# Mutating a minibinder against a Bacteroides DUF4248 protein

The target was a DUF4248 domain-containing protein from Bacteroides, possibly a single domain of it. Its site combined helices and loops, with several aromatic side chains among polar and charged ones.

Target sequence: MTSDVFRTSLRNIDTCRPASGIARHPAARQLENRSYGFKELAVLYFPNIAPASASIRLKAWIKDSPELLQALDETHYHLTARVLTPRQKDLIAVAFGSPF

Starting binder, 93 residues: SALEEIEEQEERNKRGIRPLMRLASSPEELALLDEIMKLSFQVARGRWQVSRALRAGPDASALRMLENLAEAAEETFAAIEEKMRELQRMLNQ

Initially, binder helix 1 lay against target Y45, N48, W61 and the C-terminal tail, while helix 2 ran past target R57, W61 and E67. All structures and binding effects described here came from computation rather than measurement.

## Helix 2 and the preceding loop

The first variant, F to R at position 41, left predicted binding about the same. Binder F41 had rested against target W61, D64 and F96. The arginine left the aromatic rings, forming a salt bridge with target D64 and hydrogen bonds to its backbone and to S65. Polar gains may have offset lost packing, and the mutation was not kept.

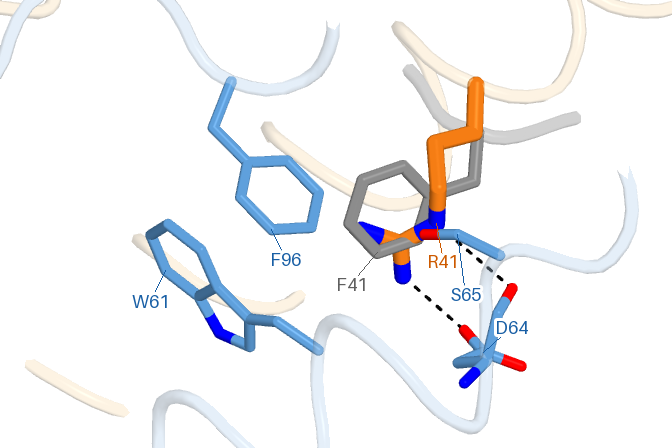
F to R at position 41, with the old side chain gray, the new one orange, and target W61, D64, S65 and F96 blue. Each close-up shows one of several predicted models, with close polar atoms joined by dashes; only those that persist from model to model count as bonds in the text.

Combining S to K at position 25, D to Q at position 34 and R to Y at position 45 gave a large predicted loss. In the parent sequence, S25 had touched target N48, D34 had bonded with target R57 and W61, and R45 had met target P66. The variant could not be placed reliably on the target. Losing the aspartate's charge was a plausible cause, but no mutation was isolated.

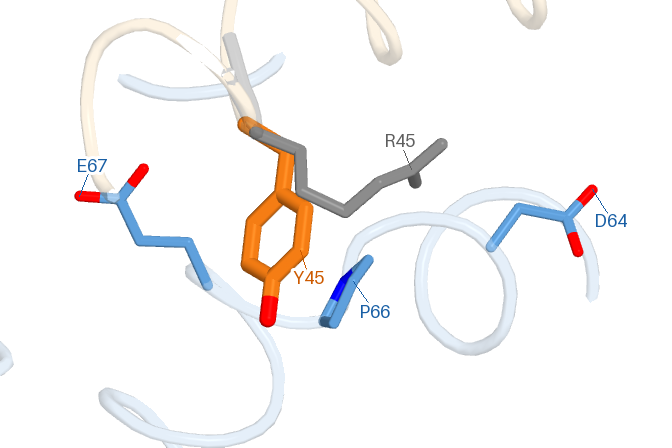
R to Y at position 45, overlaid on the earlier pose, with target D64, P66 and E67.

With K to E at position 38, the binder ranked worse. Neither side chain held a lasting contact with the target, so contacts did not explain the result. The new negative charge might have been unfavorable near target D64.

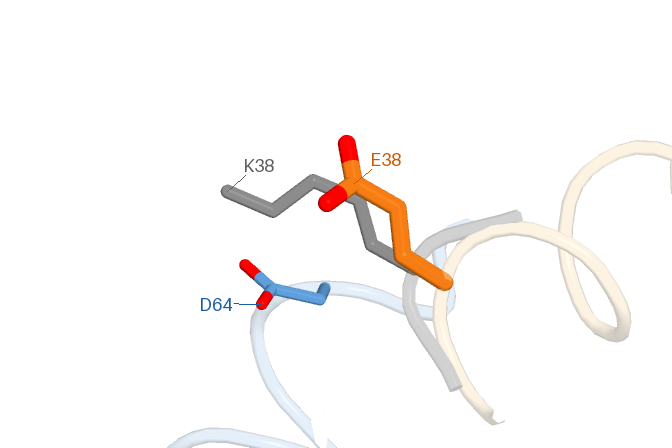
K to E at position 38, with target D64.

## Helix 1 and the target's aromatic patch

I to R at position 17 was predicted to stabilize the complex. The isoleucine had made no consistent contact, whereas the arginine hydrogen-bonded to the backbone of target F96. A long hydrogen-bond donor probably reached a group that isoleucine could not use. Binder F41 also gained contact with target S65, while binder R18 lost its packing against target S98. This variant became the parent sequence.

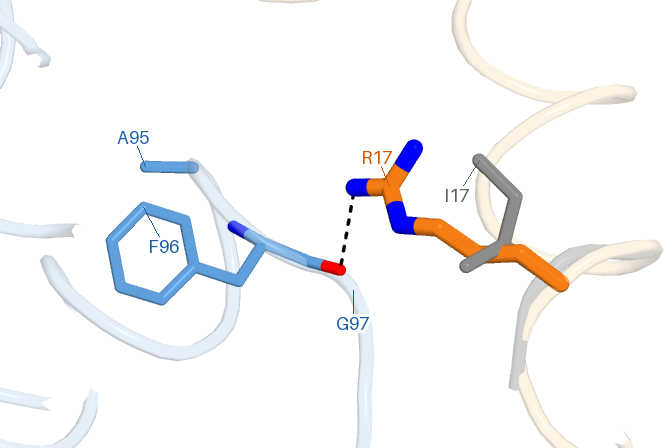
I to R at position 17, with the old binder overlaid on the new pose beside target A95, F96 and G97.

## The surface around target R57

By the model, L to E at position 30 made the design less likely to bind. The leucine had lain against target I49 and R57. Glutamate formed a salt bridge with that arginine but lost the isoleucine, suggesting that the charge pair did not repay the lost hydrophobic contact. Leucine stayed.

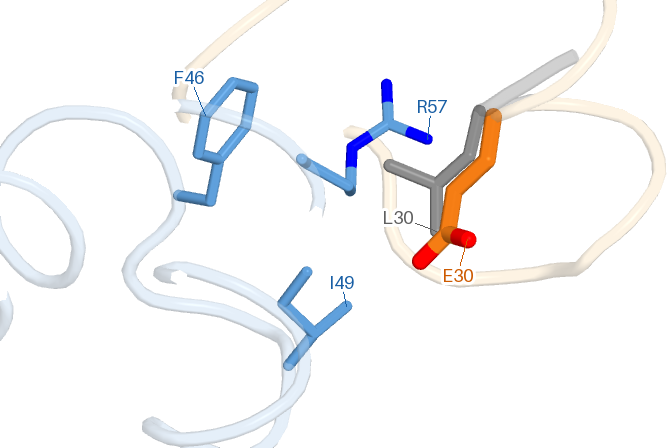
L to E at position 30, with target F46, I49 and R57.

## Along both binder helices

G to E at position 16 made no appreciable difference to the ranking. Glutamate generally suits a helix better than glycine does, but neither residue engaged the target consistently, and the parent sequence kept its glycine.

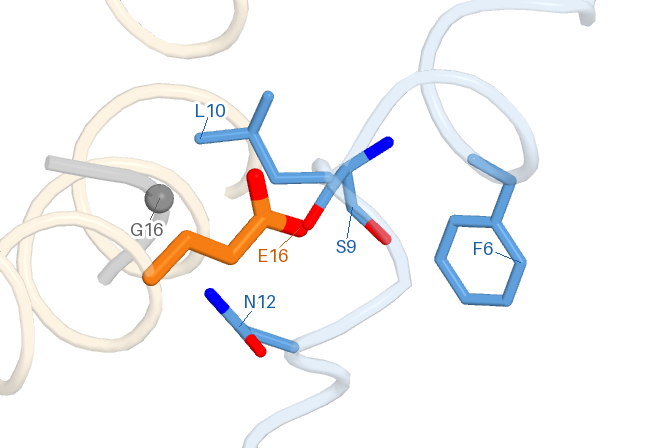
G to E at position 16, with target F6, S9, L10 and N12.

A variant carrying Q to E at position 9, R to Q at position 22 and F to M at position 41 ranked better. Binder position 9 had no stable contact before or after. Binder Q22 preserved the main-chain hydrogen bond to target N48 and added bonds to the backbones of target L44 and P99. Binder M41 retained the phenylalanine's contacts with target S65 and F96, but not W61 or D64. The added bonds may have helped, though credit could not be divided. All three mutations were carried forward.

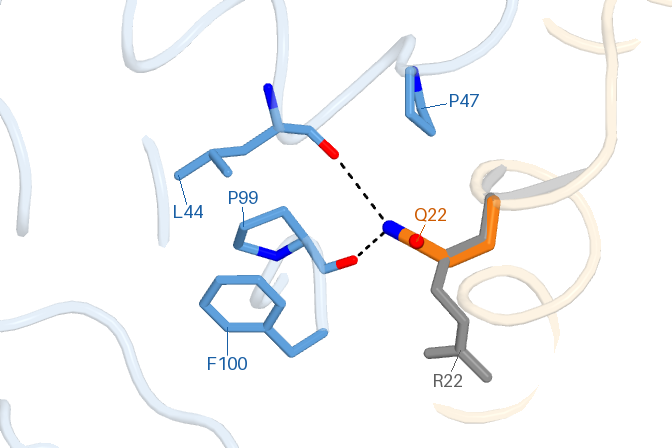
R to Q at position 22, with the old binder overlaid on the new pose beside target L44, P47, P99 and F100.

Together, E to D at position 11, R to F at position 18 and M to I at position 21 were predicted to destabilize the complex greatly. In this parent sequence, R18 hydrogen-bonded to the backbones of target S98 and F100. Phenylalanine still lay against target P99 and F100 but could not supply those bonds. At binder position 21, the shorter, branched isoleucine kept target Y45 and lost W61, while position 11 remained without a regular partner. Either loss could have mattered, and the variant was dropped.

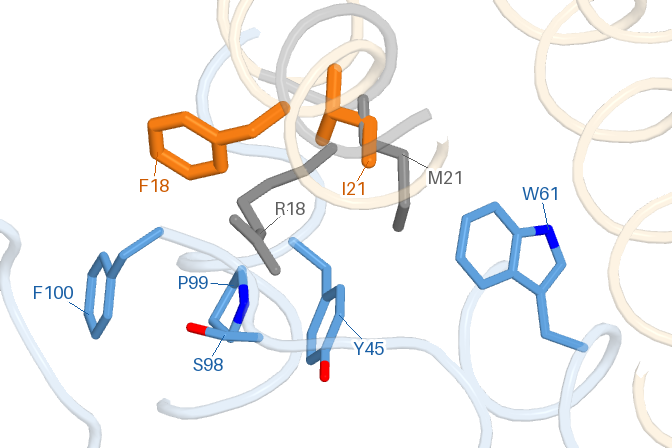
R to F at position 18 and M to I at position 21, with target Y45, W61, S98, P99 and F100.

W to A at position 48 brought a predicted gain. The tryptophan had touched target T2, V5 and E67 and hydrogen-bonded to the T2 backbone. Alanine touched only target E67, and binder R45 lost its salt bridge to that residue. These losses did not explain the improvement, although accommodating a bulky ring beside the target's N-terminus may have carried a cost. A48 joined the parent sequence.

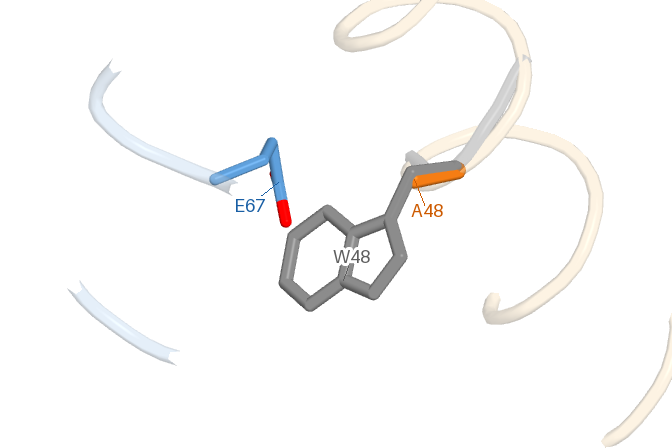
W to A at position 48, with the old binder overlaid on the new pose beside target E67.

## The binder loop beside target N48

After A to S at position 24, the design was about as likely to bind, by the model. Both small residues only grazed target N48 and I49. The pose moved, and binder Q22 lost its bond to target L44 and its contact with P47, with little apparent cost. Alanine was retained.

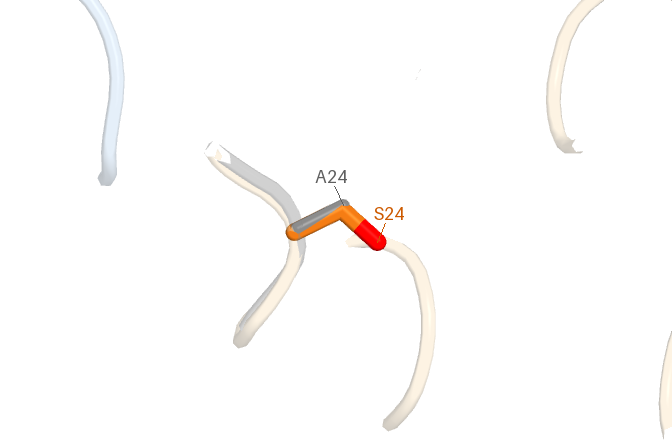
A to S at position 24, with the old binder overlaid on the new pose and no target residue close enough to draw.

A to Y at position 24 ranked far worse. Where alanine had hardly reached the target, tyrosine pressed against target F46 and made a main-chain hydrogen bond to N48. However, the binder shifted, separating its M21 from target F46 and its Q22 from target P47. Since serine was tolerated, the ring's bulk was the likely problem.

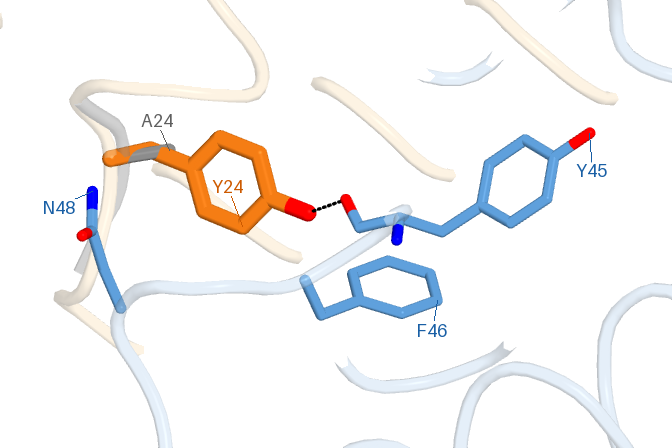
A to Y at position 24, with the old binder overlaid on the new pose beside target Y45, F46 and N48.

## Charged positions on helix 2

R to N at position 45 produced neither a clear predicted gain nor a loss. Both residues touched target E67, though binder M21 lost contact with target F46. The arginine's salt bridge was already absent from the parent sequence, which may explain why its charge was dispensable. The mutation was not adopted.

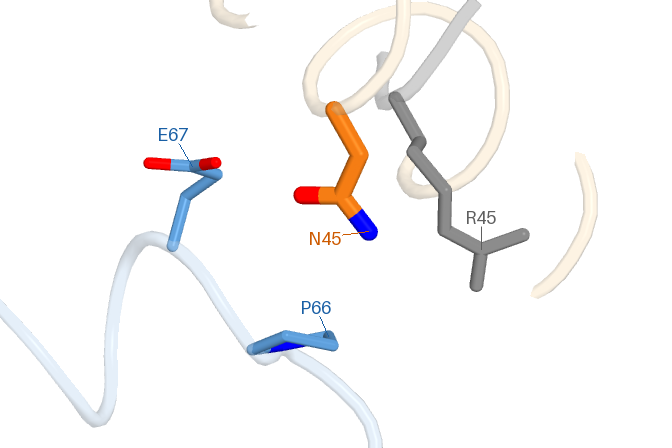
R to N at position 45, with target P66 and E67.

The model made D to A at position 34 far less likely to bind. The aspartate had formed a salt bridge with target R57 and a hydrogen bond with W61, and alanine could offer neither. Binder L33 gained contact with target W61, while binder M21 lost target F46. This single mutation pointed to the carboxylate as an anchor, consistent with the earlier variant containing glutamine here.

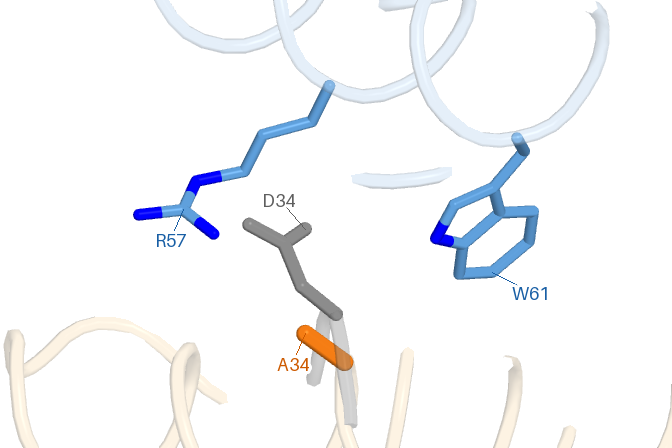
D to A at position 34, with target R57 and W61.

## The target's loop and tail

Q to Y at position 22 was predicted to destabilize the complex. Tyrosine kept the contact with target P47 and the main-chain bond to N48, but the pose changed and the bonds to the backbones of target L44 and P99 disappeared. Glutamine's flexible amide probably fitted between those segments better than a rigid ring, and it stayed.

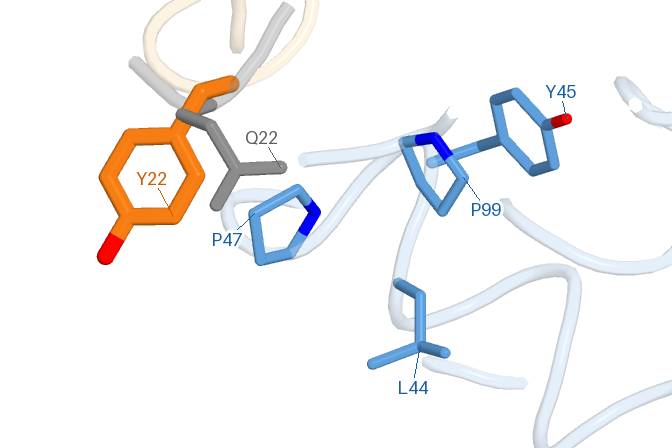
Q to Y at position 22, with target L44, Y45, P47 and P99.

L to E at position 30, repeated on the updated parent sequence, gave a large predicted loss. Glutamate again gave up target I49 and formed a salt bridge with R57, now adding a main-chain hydrogen bond to it. The binder also moved, and its M21 lost target F46. Both backgrounds thus suggested a preference for hydrophobic packing here.

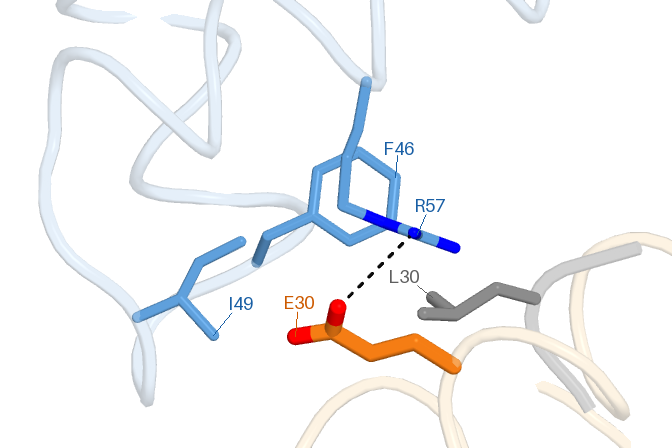
L to E at position 30, with target F46, I49 and R57.

The variant with R to D at position 18 ranked far worse. Arginine had bonded to the backbones of target S98 and F100 and rested against P99 and F100, whereas aspartate only brushed this tail. In the altered pose, binder K14, M21 and M41 lost target F96, F46 and S65, respectively. A short, acidic side chain was probably a poor partner for backbone carbonyls and the target's C-terminal carboxylate.

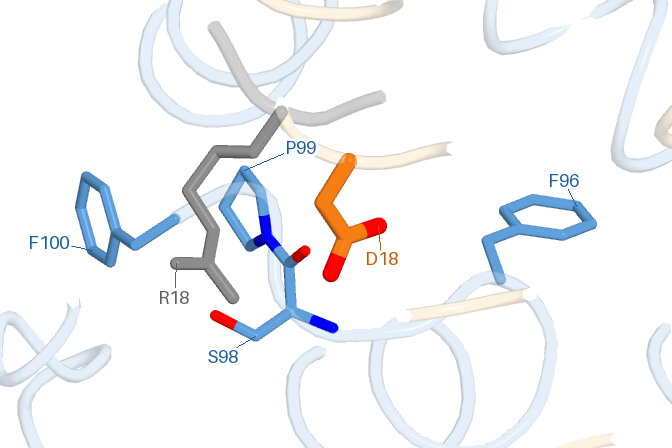
R to D at position 18, with target F96, S98, P99 and F100.

## The whole interface

The best design carried Q to E at position 9, I to R at position 17, R to Q at position 22, F to M at position 41 and W to A at position 48. It ranked far better than the start, and its interface was predicted with confidence.

Final binder: SALEEIEEEEERNKRGRRPLMQLASSPEELALLDEIMKLSMQVARGRAQVSRALRAGPDASALRMLENLAEAAEETFAAIEEKMRELQRMLNQ

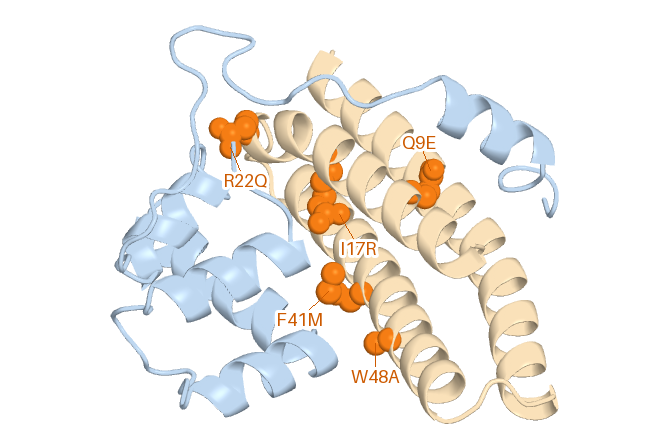
The final complex, with the target pale blue, the binder pale orange and side chains that differ from the start as orange spheres.

The predictions favored long hydrogen-bond donors on binder helix 1, directed at the target's backbone: K14 to target V94, R17 to target F96, R18 to target S98 and F100, and Q22 to target L44 and P99. Binder M21, M37 and M41 covered the target's aromatic patch of Y45, F46, W61 and F96, although no variant isolated the contribution of these methionines or of K14.

Near target R57, the predictions favored an acid at binder position 34 but a hydrophobic residue at position 30, so a new salt bridge was not in itself an improvement. They also favored small residues at binder positions 24 and 48. The choices to avoid, by the model, were bulky rings at binder positions 22, 24 and 48, acids at 18, 30 and 38, and removal of the carboxylate at 34.